The target is serine O-acetyltransferase from Lacticaseibacillus.

Target sequence: MGLVLRGNVVIGKNLTCLHGVTIGNNGKTSHGYTRLGDNCFIGAGAKIFGNVSIGNNVTIGGGAVVVSDLPDGVTVVGVPARIVSHEITVKG

Starting minibinder: MSERERFNERIHEAPEGFPATIRLSNGNRVIIRKGKEGAINIKADRPLEEKDLEEAIREYLKILEAQ

Backbone model:
């Protein structure tokens, strides 16, 4: 009932996971990794699977299943996860 | 059982408010904190690459096992 890390995982400077979170590859055959940026929050029961890159300042809603890359500053929910909001922080 | 598998099993048994401060061999400092209802916070001075995360896990297990 805590955090499960599988396979090659890289995390940024500040990760908060609620209970029941799984991050990483579900198999041992991949040479890639699951990468999370800085300041990510992962809600209870959420899962991040595969060789995906999660940006900075991402919020993953409880129970969401992430199987694709996510850009900076988004909030995602659902199975499979989809973006429901985007922070307006993009500047050149 | 790999260190990663032991971490996955032991982390949910760690007591609340059990912070561990780990200084990695490259100077990066990592704080792992267990919060209420199983919440986990991992803070580091710099991002944790694969080797850093593995080193942090190994050191965290030593702290847990020394209890």
């Amino acid at each position: 009932m805590g955090l499960v890390l599988r396979g090659n995982v890289v995390i940024g400077k500040n990760l908060t996971c609620l209970h029941g979170v799984t991050i990483g590859n579900n198999g041992k055959t991949s040479h890639g990794y699951t990468r999370l940026g800085d300041n990510c929050f992962i809600g209870a029961g959420a899962k991040i699977f595969g060789n995906v890159s999660i940006g900075n300042n991402v919020t993953i809603g409880g129970g969401a299943v992430v199987v694709s890359d996510l850009p900076d500053g988004v909030t995602v929910v659902g199975v499979p996860a989809r973006i429901v909001s985007h922070e307006i922080t993009v500047k050149g | 059982m790999s260190e990663r598998e032991r971490f996955n099993e032991r982390i949910h048994e760690a007591p609340e408010g059990f912070p561990a401060t780990i200084r990695l061999s490259n100077g990066n400092r990592v704080i792992i904190r267990k919060g209420k209802e199983g919440a986990i916070n991992i803070k580091a001075d710099r991002p944790l690459e694969e080797k850093d995360l593995e080193e942090a896990i190994r050191e965290y297990l030593k702290i847990l096992e020394a209890q």

Every structure and effect on binding described here is computed rather than measured.

## Trial 1: Positions 4, 41 and 49

What happens when the binder carries leucine in place of Arg4, glutamine in place of Asn41 and serine in place of Glu49?

The result is a large predicted loss, so the starting sequence remains the working design. There, Arg4 packs against target Leu5 and hydrogen-bonds to the backbone of target Gly7. Asn41 hydrogen-bonds to target Asn14, Thr16 and the Leu15 backbone, while Glu49 forms a salt bridge with target Arg35. The variant cannot be placed reliably, perhaps because several polar anchors change at once.

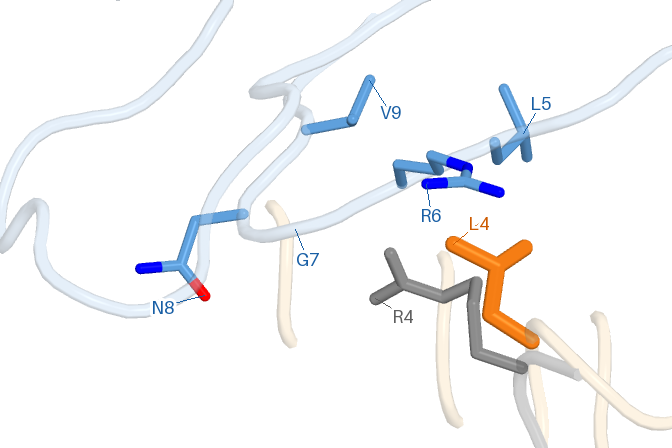
Leucine (orange) in place of Arg4 (gray), overlaid on the earlier pose, with target Leu5 through Val9 in blue. Only one of the repeated predictions is pictured each time, with dashes for its possible hydrogen bonds; the discussion ignores those that don't recur across predictions.

## Trial 2: Positions 37, 42, 47 and 48

How does the binder fare with leucine in place of Glu37, phenylalanine in place of Ile42, tyrosine in place of Pro47 and valine in place of Leu48?

Predicted binding is sharply reduced, with no dependable pose. In the working design, Glu37 hydrogen-bonds through its backbone to target His19, Pro47 rests against target Lys13, and both Ile42 and Leu48 contact target Ile11. Resizing that hydrophobic pair may disturb their backbone hydrogen bonds to the target.

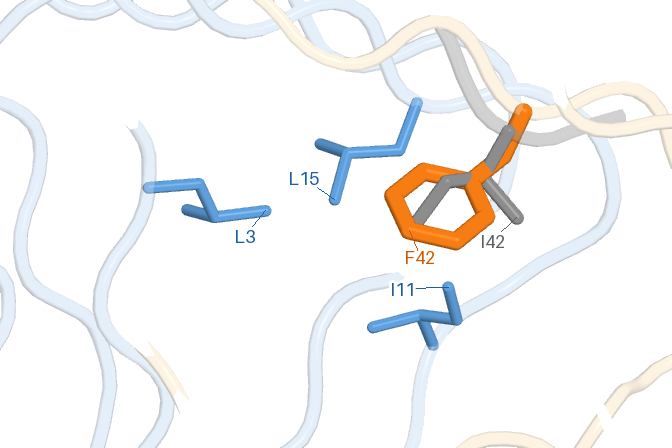
Phenylalanine in place of Ile42, overlaid on the earlier pose near target Leu3, Ile11 and Leu15.

## Trial 3: Position 60

What does phenylalanine in place of Tyr60 do?

Predicted binding is essentially unchanged, and tyrosine stays. Neither ring, on the binder's second helix, steadily contacts the target, so the hydroxyl seems unimportant. Binder Ala39 loses its packing against target Leu18 at no evident cost.

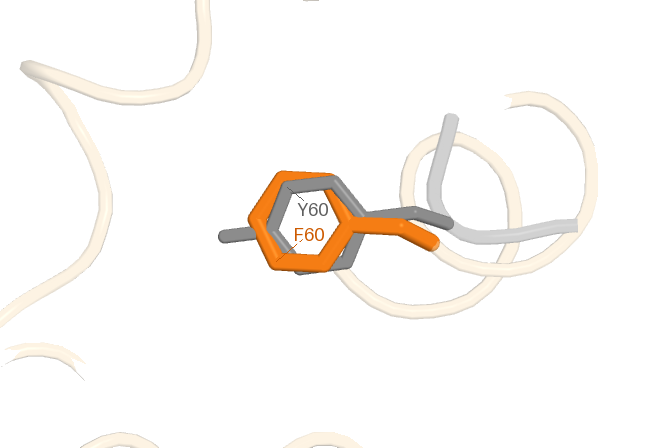
Phenylalanine in place of Tyr60, with no target residue nearby.

## Trial 4: Positions 12, 21, 26 and 44

What follows from aspartate in place of His12, aspartate in place of Thr21, serine in place of Asn26 and serine in place of Ala44?

This is a predicted gain, and all four mutations enter the working design. Asp12 still lies against target Met1, but its hydrogen bond moves to the backbone of target Gly2. Position 44 gives up a backbone bond with target Lys13, and binder Ile42 and Glu50 lose some packing. Positions 21 and 26 make no lasting target contact. These shifts do not readily explain the gain.

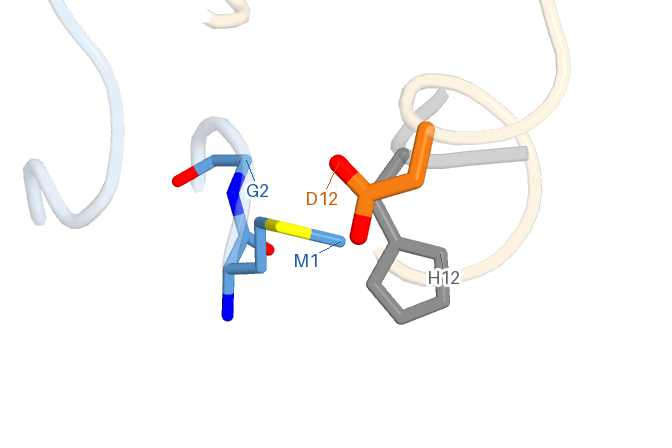
Aspartate in place of His12, beside target Met1 and Gly2.

## Trial 5: Positions 4, 12, 41 and 49

What about leucine in place of Arg4, glutamate in place of Asp12, glutamate in place of Asn41 and serine in place of Glu49?

The variant is a far poorer predicted binder, and its placement is uncertain. Leucine and charged glutamate side chains cannot donate hydrogen bonds as Arg4 and Asn41 do, and serine cannot form the salt bridge to target Arg35. Any of these could contribute.

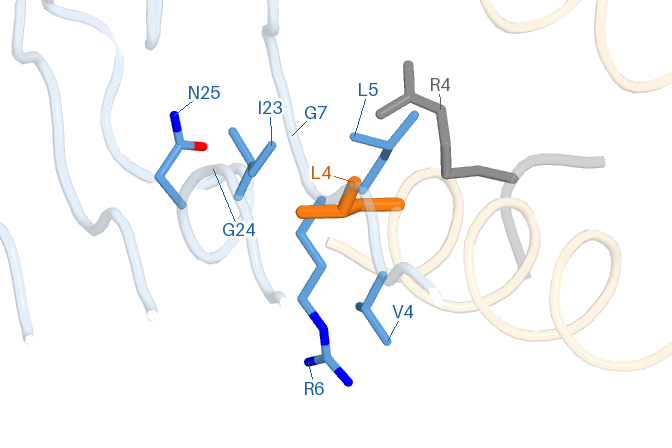
Leucine in place of Arg4, overlaid on the earlier pose near target Val4 through Gly7.

## Trial 6: Positions 12, 39, 40 and 48

How does the complex respond to methionine in place of Asp12, tryptophan in place of Ala39, leucine in place of Ile40 and tyrosine in place of Leu48?

The set is predicted to destabilize it greatly, leaving no trustworthy pose. Ile40 and Leu48 normally combine backbone hydrogen bonds with packing against target Leu3 and Ile11, respectively. Bulky or reshaped side chains may keep the two backbones apart.

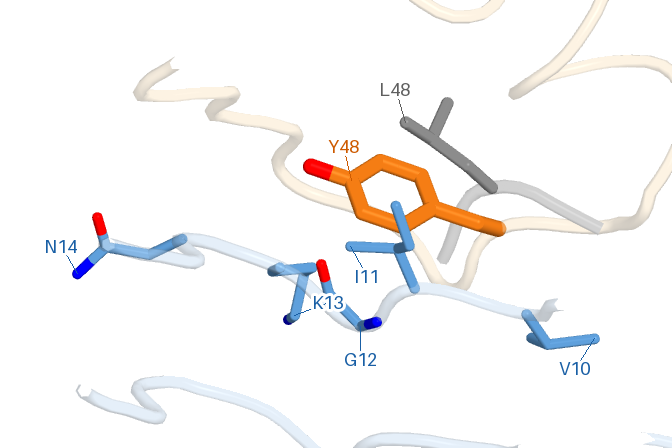
Tyrosine in place of Leu48, overlaid on the earlier pose near target Val10 through Asn14.

## Trial 7: Positions 12, 41 and 49

What comes of leucine in place of Asp12, glutamine in place of Asn41 and threonine in place of Glu49?

The variant is far inferior by the score and cannot be positioned with confidence, even with Arg4 intact. Leucine cannot reproduce the side-chain bond to target Gly2, threonine has no charge for target Arg35, and glutamine's extra carbon may misalign its amide.

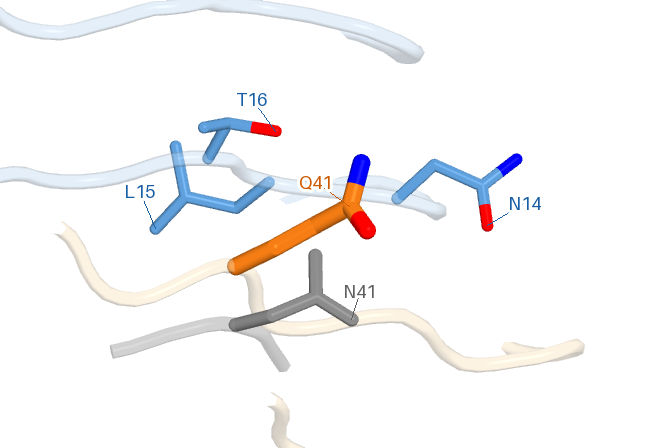
Glutamine in place of Asn41, beside target Asn14, Leu15 and Thr16.

## Trial 8: Position 19

What is the effect of arginine in place of Pro19?

Predicted binding is improved, and Arg19 joins the working design. Neither residue holds a target contact, so the cause may be indirect. Proline lacks a backbone NH and often suits strands poorly, so replacing it might steady the binder's first strand.

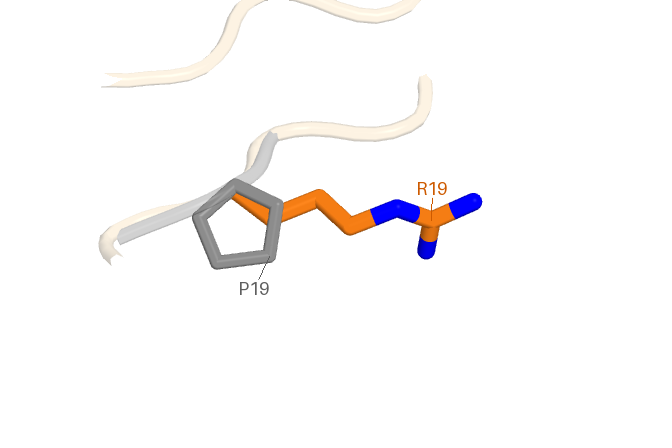
Arginine in place of Pro19, with no target residue nearby.

## Trial 9: Positions 12, 40, 44 and 60

What happens with glutamate in place of Asp12, valine in place of Ile40, methionine in place of Ser44 and methionine in place of Tyr60?

A large predicted loss follows. Val40 keeps the backbone bond with target Cys17 and contacts target Leu3, while Met60 stays off the interface. Glu12 and Met44 pack against the target but lose hydrogen bonds to its Gly2 and Lys13, and binder Phe7 loses contact with target Leu5. The added packing apparently fails to compensate.

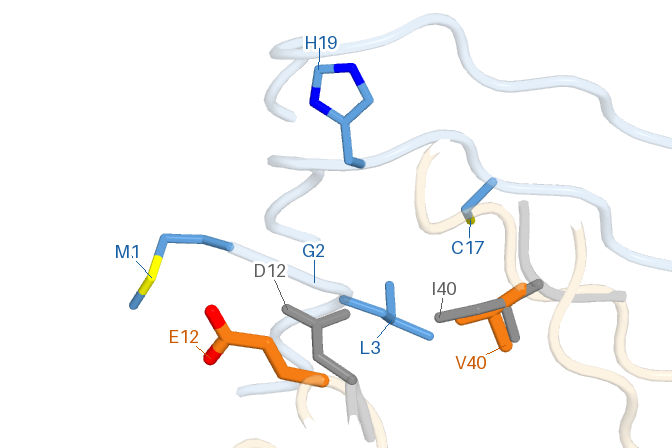
Valine in place of Ile40 and glutamate in place of Asp12, with target Met1, Gly2, Leu3 and Cys17.

## Trial 10: Position 50

How does glutamine in place of Glu50 fare?

The two designs are about level by the score, so Glu50 stays. Glutamate only grazes target Asn8, whereas glutamine hydrogen-bonds to it. Such a bond may gain little over bonding to water.

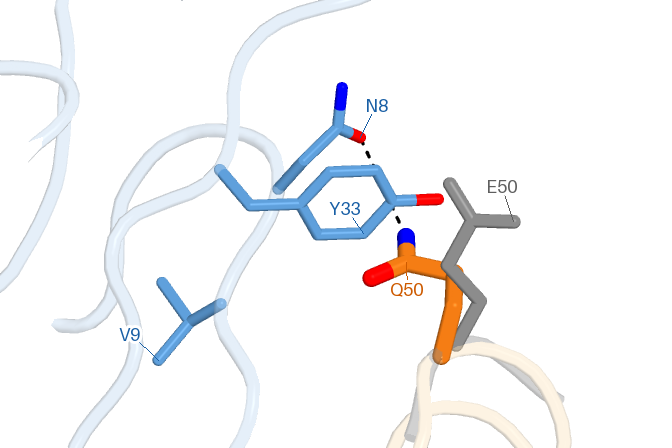
Glutamine in place of Glu50, near target Asn8, Val9 and Tyr33.

## Trial 11: Position 4

What does alanine in place of Arg4 do?

Predicted binding is reduced. Arginine reaches from the first helix to pack against target Leu5 and hydrogen-bond to the target backbone at Leu5 and Gly7. Alanine hardly reaches that leucine, which also loses binder Phe7 while gaining binder Leu53. This single mutation suggests that arginine's length, its hydrogen bonds or both matter.

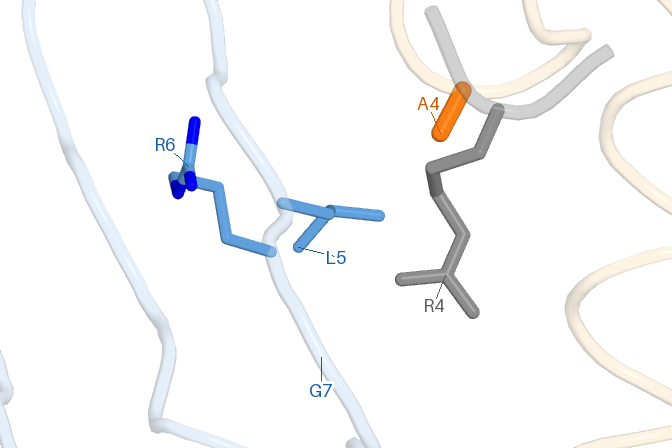
Alanine in place of Arg4, near target Leu5, Arg6 and Gly7.

## Trial 12: Positions 43, 47 and 60

What about glutamine in place of Lys43, histidine in place of Pro47 and phenylalanine in place of Tyr60?

The variant is a better predicted binder and becomes the working design. Gln43 settles against target Asn14, which lysine only brushed. His47 trades proline's contact with target Lys13 for packing against target Gly12 and a hydrogen bond to target Asp38. Binder Phe7, Ile42 and Leu48 also gain contacts. Phe60 was neutral alone, so the other two mutations are likelier contributors.

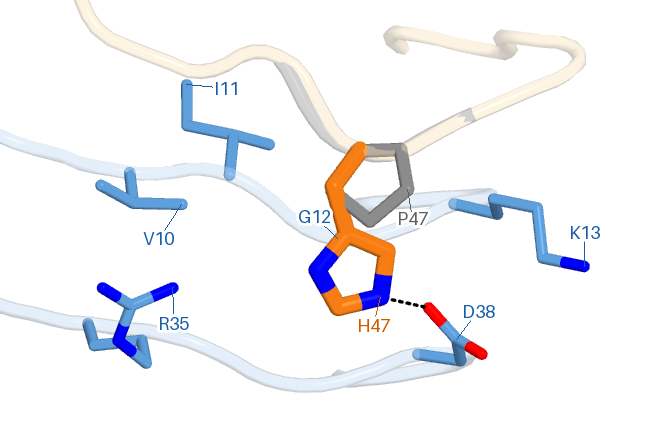
Histidine in place of Pro47, near target Gly12, Lys13 and Asp38.

## Trial 13: Positions 8, 37, 41 and 42

What follows from histidine in place of Asn8, proline in place of Glu37, leucine in place of Asn41 and lysine in place of Ile42?

Predicted binding is greatly reduced, and no reliable pose emerges. Both binder asparagines normally hydrogen-bond to the target backbone, Asn8 at target Leu5 and Asn41 at target Leu15. Removing these amides while adding a charge to the pairing strand plausibly disrupts both patches.

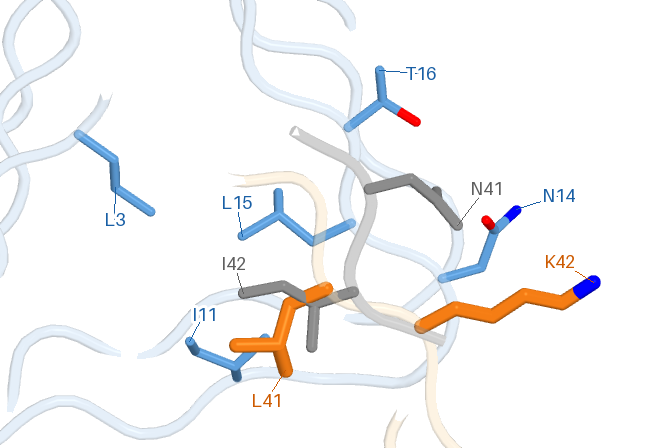
Leucine in place of Asn41 and lysine in place of Ile42, overlaid on the earlier pose near target Ile11 and Asn14 through Thr16.

## Trial 14: Position 45

What is the effect of glutamate in place of Asp45?

There is no clear predicted gain or loss, and Asp45 stays. Both loop residues merely skim target Lys13, so the longer acid seems to add nothing.

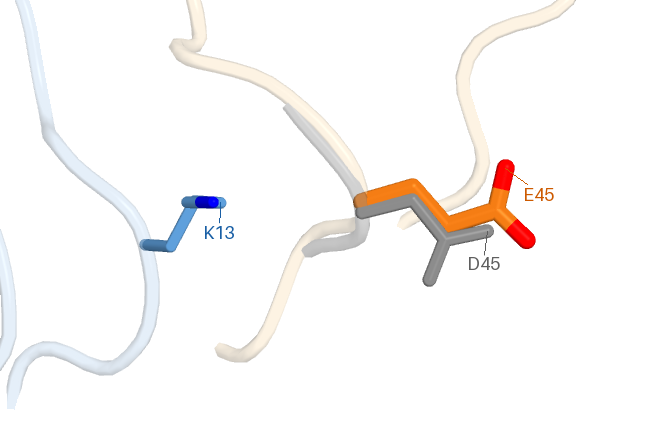
Glutamate in place of Asp45, near target Lys13.

## Trial 15: Positions 4, 38, 42 and 50

What comes of isoleucine in place of Arg4, lysine in place of Gly38, leucine in place of Ile42 and leucine in place of Glu50?

Together they are predicted to destabilize the complex severely. Leu42 keeps its backbone bonds, Lys38 scarcely meets the target, and Ile4 and Leu50 both contact target Leu5. However, the bond to target Gly7 disappears, binder Phe7 loses target Leu3 and Leu5, and binder Asn8 shifts toward target Gly2 and Leu3. The first helix appears to slip into a poorer position.

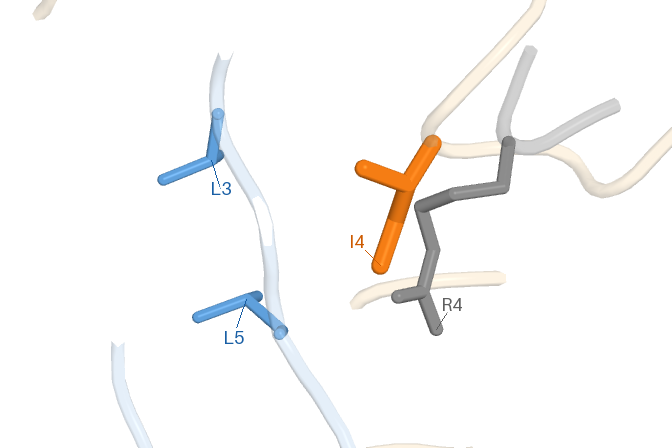
Isoleucine in place of Arg4, with the old binder overlaid on the new pose near target Leu3 and Leu5.

## Trial 16: Positions 4, 19, 41 and 45

How does the binder fare with leucine in place of Arg4, glutamate in place of Arg19, glutamine in place of Asn41 and serine in place of Asp45?

It is far inferior by the score. Leu4 lies against target Leu5 and Arg6 without bonding to target Gly7, and Gln41 loses asparagine's hydrogen bonds. Contacts at positions 19 and 45 do not change, making the missing bonds a likely cause, although reversing the charge at 19 could matter too.

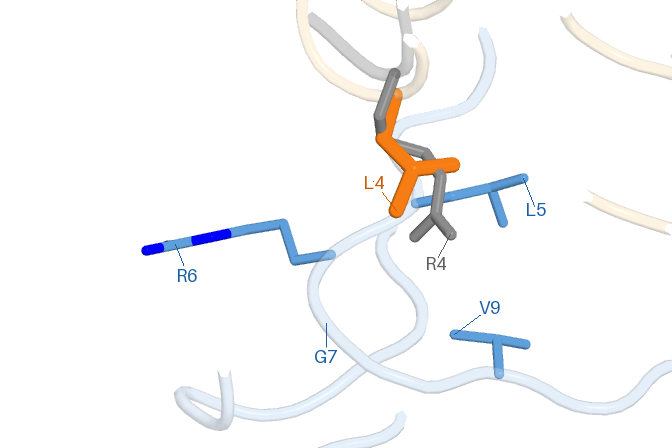
Leucine in place of Arg4, near target Leu5, Arg6 and Gly7.

## Trial 17: Position 12

What does threonine in place of Asp12 do?

Predicted binding is about unchanged, and Asp12 stays. Threonine keeps the packing against target Met1 but drops the bonds to the target backbone at Met1 and Gly2, suggesting that these are dispensable.

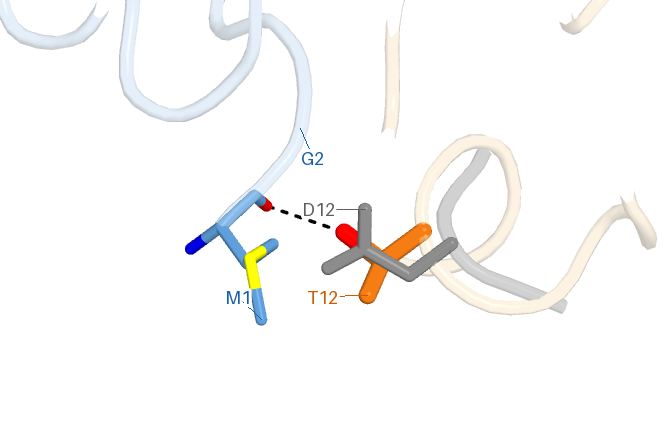
Threonine in place of Asp12, beside target Met1 and Gly2.

## Trial 18: Positions 4, 41, 44 and 49

What happens with leucine in place of Arg4, glutamine in place of Asn41, isoleucine in place of Ser44 and serine in place of Glu49?

The predicted loss is large, with no credible pose. Ser44 makes only glancing contact, and the other mutations repeat trial 1, so disruption of the same polar anchors is the simplest inference.

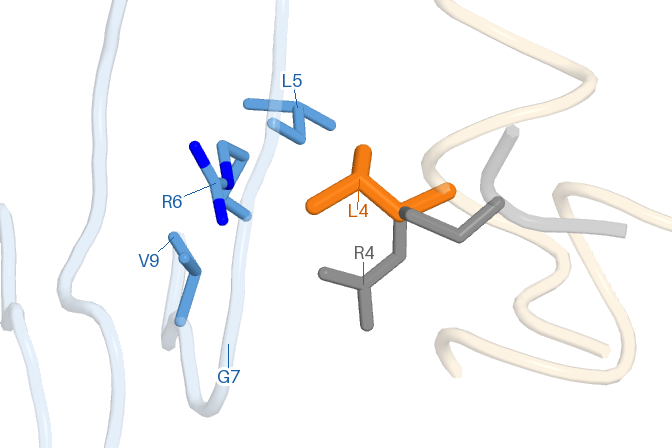
Leucine in place of Arg4, overlaid on the earlier pose near target Leu5, Arg6 and Gly7.

## Trial 19: Position 47

How does tyrosine in place of His47 fare?

It gives a poorer predicted binder, so His47 stays. Tyrosine packs against target Val10 and Gly12 but loses the hydrogen bond to target Asp38, and binder Glu49 loses its salt bridge with target Arg35. The larger ring may crowd this polar patch.

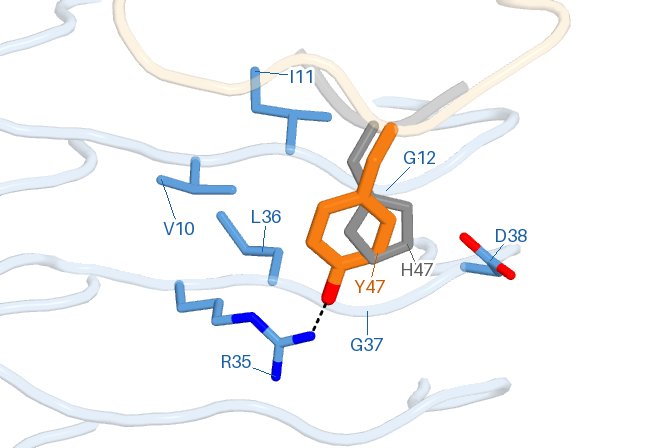
Tyrosine in place of His47, near target Val10, Gly12, Arg35 and Asp38.

## What this target wants

The best design comes from trial 12 and is a far better predicted binder than the start. It carries Asp12, Arg19, Asp21, Ser26, Gln43, Ser44, His47 and Phe60.

Final sequence: MSERERFNERIDEAPEGFRADIRLSSGNRVIIRKGKEGAINIQSDRHLEEKDLEEAIREFLKILEAQ

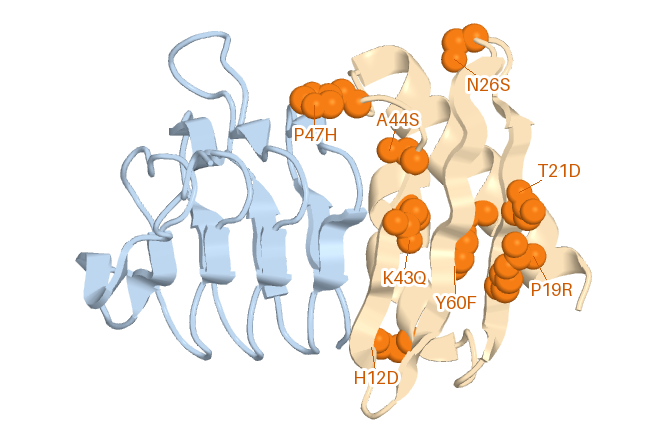
The final complex, with the target pale blue, the binder pale orange and side chains that differ from the start as orange spheres.

The predictions favor a binder that pairs backbones with the target: Ile40 and Ile42 along target Asn14 to Cys17, and Leu48 with target Ile11. Around this, they favor hydrophobic packing by binder Phe7 and Leu53 against target Leu3, Leu5 and Val9, and well-placed polar side chains. Single mutations support the long hydrogen-bond donor Arg4 and the compact polar ring of His47. The short amides of binder Asn8 and Asn41 and the acid of Glu49 also look valuable, though they change only in combination with other positions. Away from the interface, arginine is favored over proline at binder position 19.

The predictions tolerate modest changes at binder positions 12, 45, 50 and 60. They disfavor combinations that trade polar anchors for hydrophobic contact, lengthen Asn41 or put bulky residues along the pairing strand.